# Designing a minibinder for a DUF695 protein

The target is a DUF695 domain-containing protein from Sulfurimonas, possibly just one domain of it. The binder is a 63-residue, three-helix miniprotein.

Target sequence: MLSFYERIEDDKKVKIEVESDIKRYLNNSWLLSVFLHIDSSSSDSEHYMDFLRLKGSLIISLEDEDRTGYVGSRAVDGWTEFYFYSSTSQDIKVRSGDVLQYADYNYESHVVKDEDWSFYHRNLEPTLKEAEKIALIKKKVKENK

Starting binder: MSREERKEELTKEAKEAFREQVEKGDLDPLTVLQKLLVKHGSDPDMEELIAEAVMEVIEELMD

This is the structural model for those sequences.
């Protein structure tokens, strides 16, 4: 179940997308981070379309049942960050590069061990107040005509 | 039909697509975008209008 919300980090607005249905991935200990120099939070529809296309392409390339799953993204300071948890450190960096090599944006990627999922809990998972904001967003969606 | 009128209609459709999605417990702009692209086609002008419509709905929801 994907949701989106915002938080303030170091006086900067961070737009966050998060997957809450992560139970099937919790034994995955390898965090793939993909940093893309695209401002997906601007009013530029071309950049937003490119963000959504690249998100979709990364998911198609990398998701693999319980072995690798997309867990969220962050947009801040002109960068977009994509996050996956995988059961393996092999191939996921290369596969992300295969997607991004033809994109018109600078990128970096990193694979690090995160057995405790501490990155997810700190940087993606909403706090109680943020979960209230998500609930408000969903209420607005239901009331929107 | 004018560009603004087409965008306004796409914005209404995006709102309906988000509503259907939330009823299933999900809130994913990519899924909304893909649904509208399948329905309306994916030529560059239509892609731009659909992206603008989705962005507008998200900005209203985040406000």
């Amino acid at each position: 179940m994907l949701s989106f919300y915002e938080r303030i980090e170091d006086d900067k607005k961070v737009k966050i997308e998060v997957e809450s249905d992560i139970k099937r991935y919790l034994n995955n200990s390898w965090l793939l981070s993909v940093f893309l120099h695209i401002d997906s939070s601007s009013s530029d529809s071309e950049h937003y379309m490119d963000f959504l296309r690249l998100k979709g392409s990364l998911i198609i390339s990398l998701e693999d049942e319980d072995r690798t799953g997309y867990v969220g993204s962050r947009a801040v300071d002109g960068w977009t960050e994509f996050y996956f948890y995988s059961s393996t450190s092999q191939d996921i960096k290369v596969r992300s590069g295969d997607v991004l090599q033809y994109a018109d944006y600078n990128y970096e990627s990193h694979v690090v061990k995160d057995e405790d999922w501490s990155f997810y809990h700190r940087n993606l998972e909403p706090t109680l107040k943020e979960a209230e904001k998500i609930a408000l967003i969903k209420k607005k969606v239901k009331e929107n005509k | 039909m004018s560009r603004e009128e087409r965008k306004e209609e796409l914005t209404k459709e995006a709102k309906e697509a988000f509503r259907e999605q939330v009823e299933k417990g999900d809130l994913d702009p990519l899924t909304v975008l893909q649904k509208l692209l399948v329905k309306h086609g994916s030529d560059p002008d239509m892609e731009e209008l659909i992206a603008e419509a989705v962005m507008e709905v998200i900005e209203e929801l985040m406000d």

The site spans the target's N-terminal strand, including L2 and F4, a serine-rich loop, a helix carrying Y48, M49, L52, R53 and K55, and the C-terminal stretch around V141. Nothing here is measured: structures and binding effects alike are computational predictions.

Each candidate applies several swaps to the best binder so far, called the incumbent. Residues belong to the binder unless assigned to the target.

## 1. L27M/M55S/E60R

Loop residue L27 pairs its backbone with target L2 and rests on target F4. In helix 3, M55 covers target S43, D44, S45 and Y48, while E60 grazes target K140 and N144. True or false: with these swaps, the binder is predicted to bind less well than the incumbent?

Result: True, much less well. M27 keeps the backbone pairing and adds contacts, R60 only grazes target K140, and S55 retains just target Y48. Shrinking residue 55 may cost more than M27 adds.

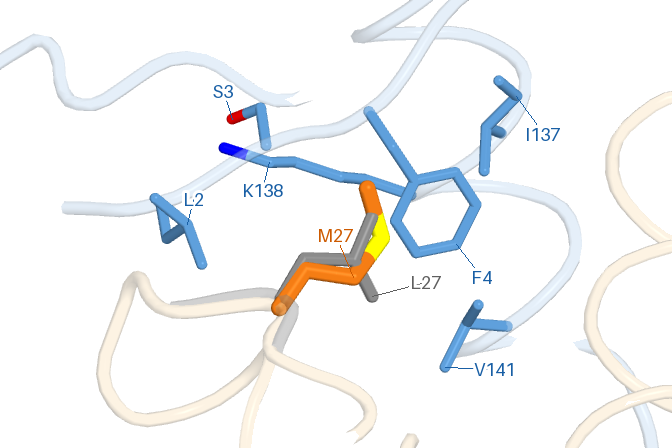
L27M beside target L2, F4 and K138, with the old side chain gray, the new one orange and target residues blue. Dashes in these pictures mark polar contacts in a single prediction; the description keeps to bonds found in a majority of the models.

## 2. L27M/E47V/E52R

L27 lies on the target's first strand. In helix 3, E47 touches target M49 and forms a salt bridge with target R53, while E52 brushes target S45. Are these swaps good or bad for predicted binding?

Result: Very bad, and the binder cannot be placed reliably. Valine cannot form the salt bridge, which may contribute.

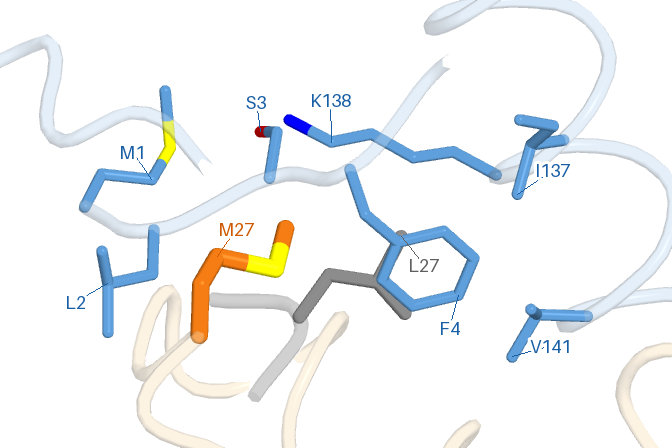
L27M near target L2 and F4, overlaid on the incumbent's pose.

## 3. D26A/L30V/E47L

Loop residue D26 hydrogen-bonds to the backbone of target L2. L30, in helix 2, sits against target L52 and K55, and E47 pairs with target R53. Do these swaps reduce predicted affinity?

Result: Yes, it seems to fall sharply, leaving the binding mode uncertain. Two polar partners disappear and a hydrophobic side chain shortens, and any of these could matter.

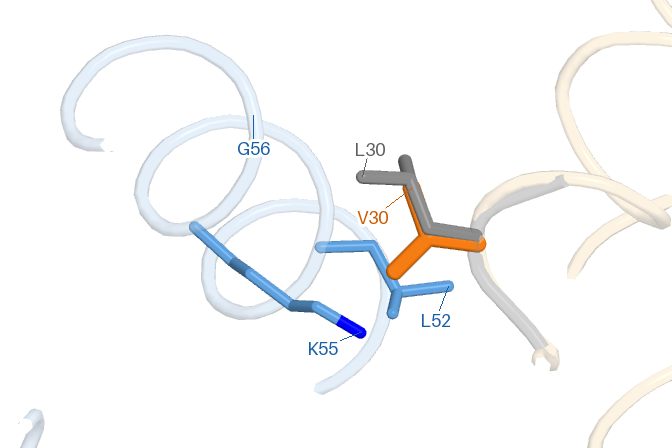
L30V near target L52, K55 and G56, overlaid on the incumbent's pose.

## 4. L27V/E47F/I58V

L27 and helix 3's I58 both contact target F4, while E47 meets target M49 and R53. Should you expect these swaps to boost binding?

Result: No, expect a steep decline. No dependable arrangement emerges. Phenylalanine offers no negative charge to target R53, and both valines trim side chains around target F4, but their effects cannot be separated.

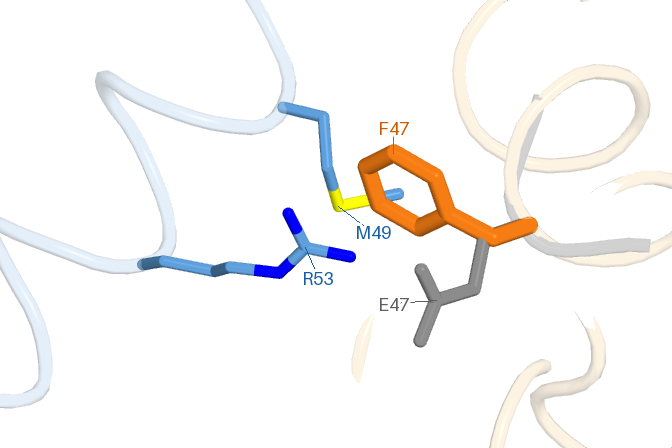
E47F near target M49 and R53, overlaid on the incumbent's pose.

## 5. L27R/V54N/E59D

L27 leans on target F4. In helix 3, V54 skims target Y48 and E59 has no consistent partner. True or false: these swaps weaken predicted binding?

Result: True, greatly, and the complex is poorly defined. Arginine and asparagine put polar groups beside aromatic rings, where nonpolar side chains probably fit better.

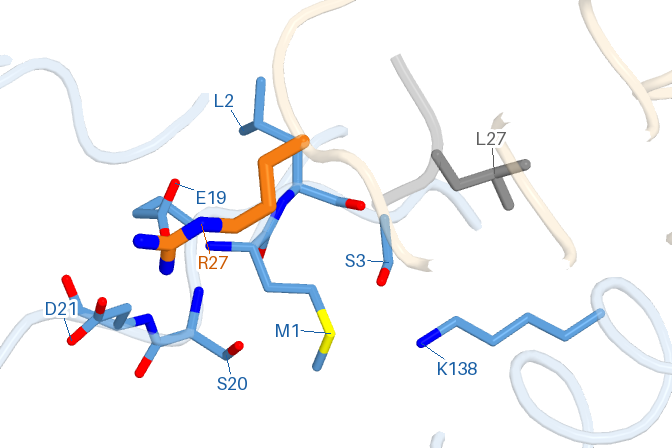
L27R near target L2, S3 and K138, overlaid on the incumbent's pose.

## 6. R19Q/G25Q/E59D

R19, in helix 1, hydrogen-bonds to the backbone of target N144. Loop residue G25 lightly touches target M1 and K138, and E59 lacks a regular contact. Are these swaps good or bad for modelled binding?

Result: Decidedly bad, with no trustworthy placement. Glutamine may be too short to replace R19, and losing glycine could strain the loop.

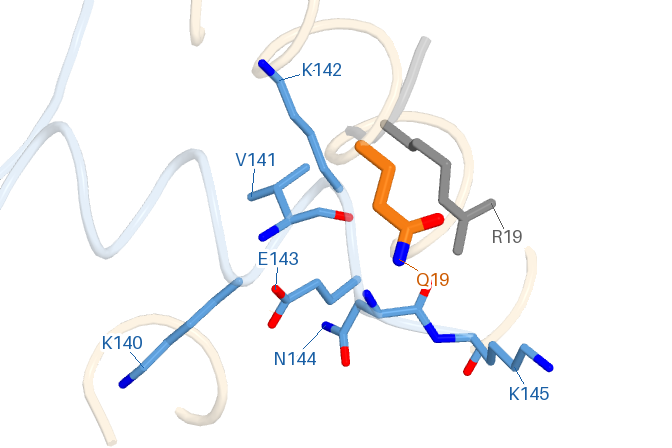
R19Q near target K142 and N144, overlaid on the incumbent's pose.

## 7. V22D/L30I/E48N

V22, in helix 1, nestles against target K138, V141 and K142. L30 contacts target L52 and K55, and helix 3's E48 grazes target S45. Do these swaps lower computed affinity?

Result: Yes, it seems to drop a long way. D22 gains a salt bridge with target K138, N48 hydrogen-bonds to target S45, and I30 keeps its neighbours. However, D28 loses its salt bridge with target K55, and contacts with target K142 and D44 go. The new polar bonds may not repay placing a charge against nonpolar target V141.

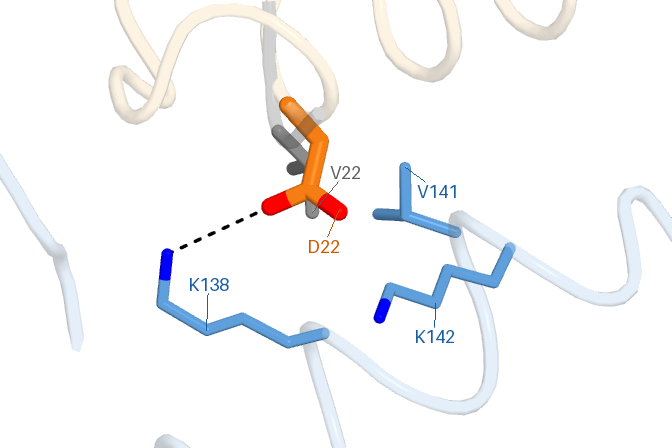
V22D beside target K138, V141 and K142.

## 8. E23D/M55F/M62L

E23, in helix 1, has no lasting target contact. M55 spans target S43 to S45 and Y48, and M62, at the end of helix 3, covers target F4, Y5 and E6. Should you expect stronger binding from these swaps?

Result: Yes, a boost is likely, and this candidate becomes the incumbent. F55 lies against target S41, S42, S43 and Y48. L62 keeps the old contacts and adds target K15, while D23 only brushes target K142. Elsewhere, R19, L27 and E52 gain contacts. A broad ring may fill the space beside the serine loop better, though no swap is tested alone.

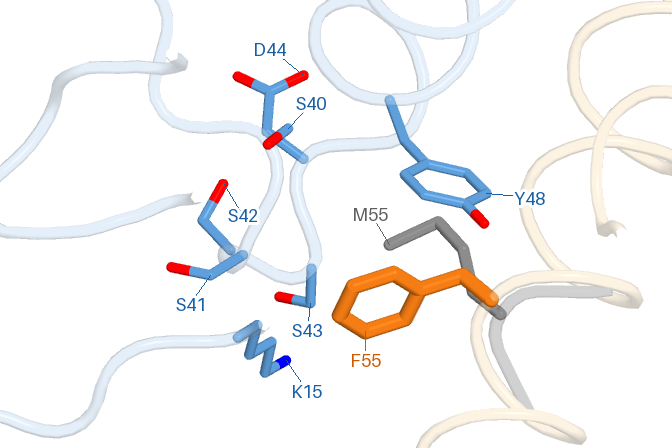
M55F beside target S41, S42, S43 and Y48.

## 9. V22I/E47Q/L61W

V22 contacts target K138, V141 and K142, and E47 pairs with target R53. Helix 3's L61 touches target F4, K140 and V141, and its backbone hydrogen-bonds to that lysine. True or false: these swaps leave predicted binding weaker?

Result: True, far weaker, with the binder's position unresolved. Glutamine removes a charge, and the larger side chains may crowd target V141.

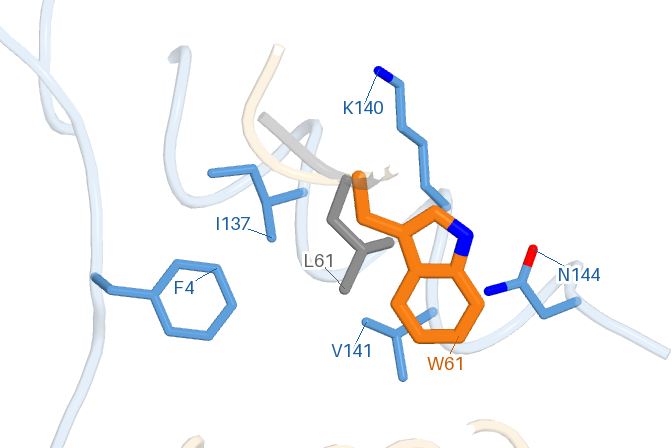
L61W near target F4, K140 and V141, overlaid on the incumbent's pose.

## 10. L27Y/E48Q/E59A

In this incumbent, L27 touches target F4, K138 and V141 besides pairing with target L2. E48 skims target S45, and E59 forms a salt bridge with target K15. Are these swaps good or bad for expected binding?

Result: Bad by a wide margin, and the modelled pose is unreliable. Tyrosine may be too bulky here, and alanine gives up the salt bridge.

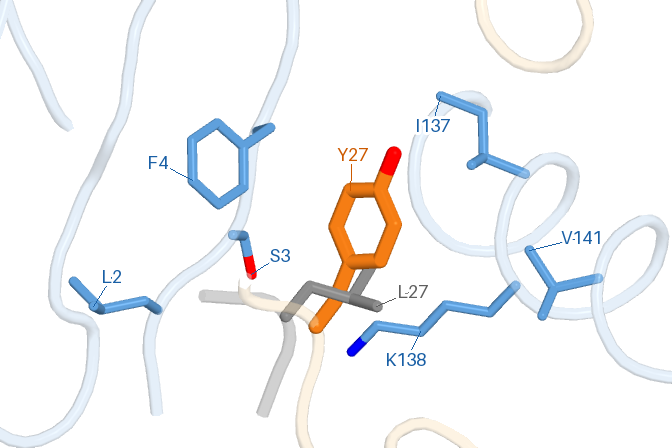
L27Y near target F4, K138 and V141.

## 11. P29L/F55E/L62E

P29, in helix 2, rests on target F4. F55 lies between the target's serine loop and Y48, and L62 covers target F4, Y5, E6 and K15. Do these swaps reduce predicted affinity?

Result: Yes, it seems to plunge, and no convincing complex forms. Two hydrophobic contacts become acidic near target D44 and E6, plausibly adding repulsion to lost packing.

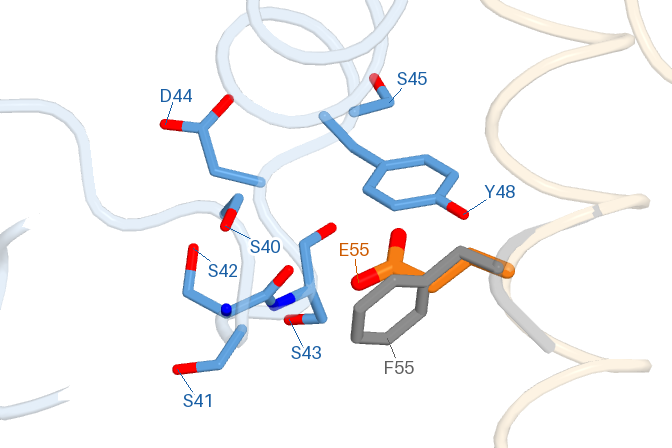
F55E near target S43, D44 and Y48, overlaid on the incumbent's pose.

## 12. L27N/P29A/L30R

L27 and P29 both touch target F4, while L30 meets target L52 and K55. Should you expect these swaps to improve binding?

Result: No, expect a large decline, with the docking left in doubt. The first two remove nonpolar surface around target F4, and R30 may be repelled by target K55.

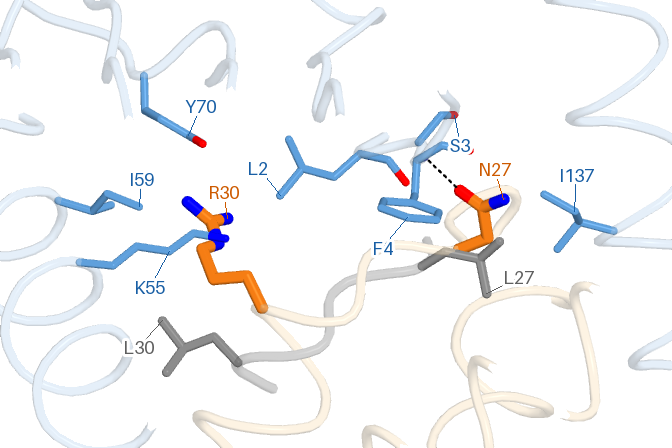
L27N and L30R near target L2, F4 and K55.

## 13. L30F/E52D/F55Y

L30 contacts target L52 and K55, E52 rests on target S45, and F55 lines the target's serine loop and Y48. True or false: the binder is predicted to hold less well after these swaps?

Result: True, it holds less well. F30 trades target K55 for G56, and D52 hydrogen-bonds to target S45. Y55 hydrogen-bonds to target K15 but leaves target S41 to S43 for D44 and S45. L27 also loses target K138 and V141. The added bonds may come at the expense of a snug fit.

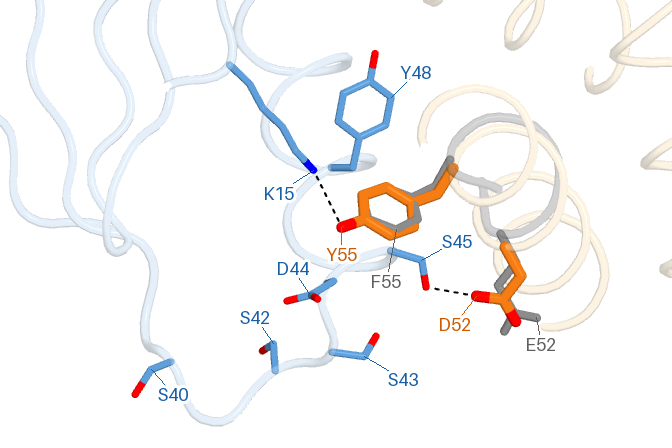
F55Y and E52D beside target K15, S45 and Y48.

## 14. D26L/F55V/I58W

D26 bonds to the backbone of target L2, F55 meets the target's serine loop and Y48, and I58 touches target F4. Are these swaps good or bad for computed binding?

Result: Very bad, and the binder finds no reliable seat. Leucine's side chain cannot hydrogen-bond, valine may leave a gap, and tryptophan may overfill the space by target F4.

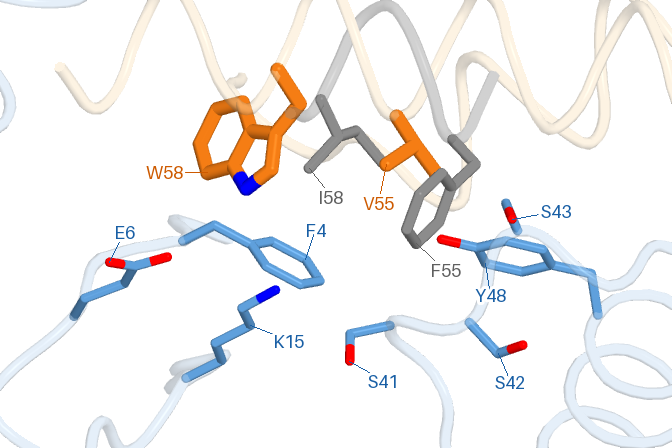
F55V and I58W near target F4, S43 and Y48.

## 15. K15R/D26T/E47M

The binder's K15, in helix 1, touches target N144. D26 bonds to the backbone of target L2, and E47 contacts target M49 and R53. Do these swaps diminish modelled affinity?

Result: Yes, it seems to decrease. R15 and E60 gain hydrogen bonds to target N144, and T26 keeps the backbone bond while adding target M1. M47 retains only target M49, and D28 no longer pairs with target K55. Losing two salt bridges may outweigh the gains.

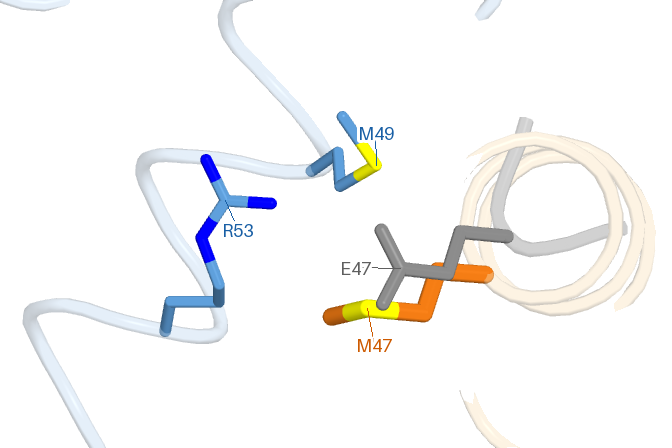
E47M beside target M49 and R53.

## 16. D26N/E48D/L61M

D26 hydrogen-bonds to target L2, E48 brushes target S45, and L61 sits among target F4, K140 and V141. Should you expect a boost in binding from these swaps?

Result: No, expect a severe decline, without a credible pose. All three swaps are conservative, and the contacts do not explain a loss this large.

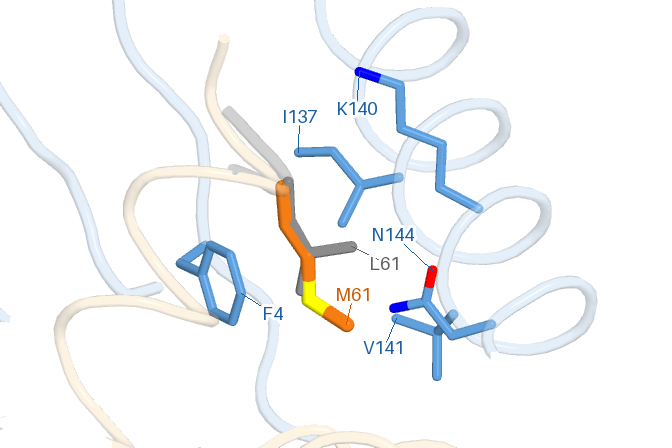
L61M near target F4, K140 and V141, overlaid on the incumbent's pose.

## 17. K15R/I58V/D63S

The binder's K15 touches target N144, I58 contacts target F4, and the terminal D63 hydrogen-bonds through its backbone to target K140. True or false: with these swaps, predicted binding falls below the incumbent's?

Result: False; it is predicted to bind better and becomes the incumbent. All three positions keep their contacts, and A51 adds target S45. So small a change does not explain the gain. K15R and I58V also appear in losing candidates 15 and 4, respectively, so a swap cannot be judged by its group's outcome alone.

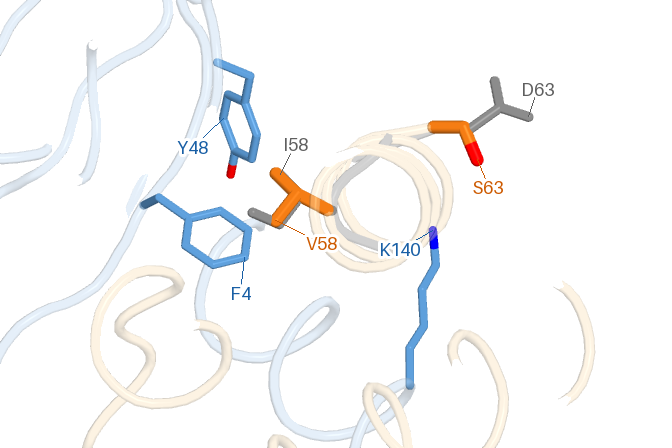
I58V and D63S beside target F4, Y48 and K140.

## 18. R19A/V22L/P44E

R19 lies on target K142 and bonds to the backbone of target N144. V22 contacts target K138, V141 and K142, while P44, in helix 3, has no stable partner. Are these swaps good or bad for predicted binding?

Result: Strongly bad, and the interface cannot be modelled with confidence. Alanine lacks arginine's reach and hydrogen bonding, and leucine may fit poorly in valine's place.

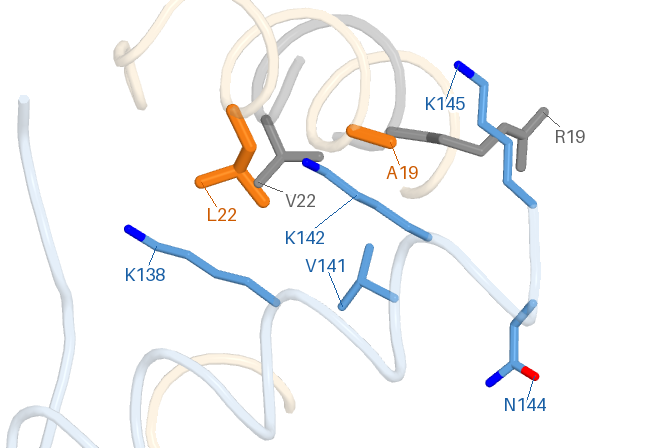
V22L and R19A near target V141, K142 and N144, overlaid on the incumbent's pose.

## What this target wants

The best design overall is candidate 17, which carries K15R/E23D/M55F/I58V/M62L/D63S relative to the start. It is predicted to bind far better than the starting binder, through a confidently modelled interface.

Final binder: MSREERKEELTKEAREAFREQVDKGDLDPLTVLQKLLVKHGSDPDMEELIAEAVFEVVEELLS

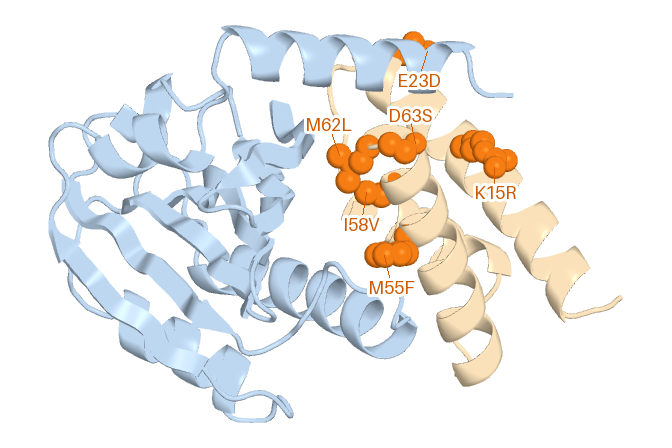
The final complex, with the target pale blue, the binder pale orange and side chains that differ from the start shown as orange spheres.

Because the swaps come in groups, advice on any one position is an inference. The predictions favor modest-sized nonpolar side chains around target F4, supplied by L27, P29, V58, L61 and L62. They also favor V22 against target V141, L30 and L33 against target L52, and phenylalanine at 55 between the target's serine loop and Y48.

Around this core, the favored designs keep acidic side chains opposite basic ones: D28 with target K55, E47 with target R53, and E59 with target K15. D26 and the backbone of L27 hold the backbone of target L2, while R19 reaches that of target N144.

The predictions discourage putting charges into the hydrophobic contacts, crowding target F4 with large rings, shrinking residue 55, removing the charge at 47, and trading close packing for extra hydrogen bonds.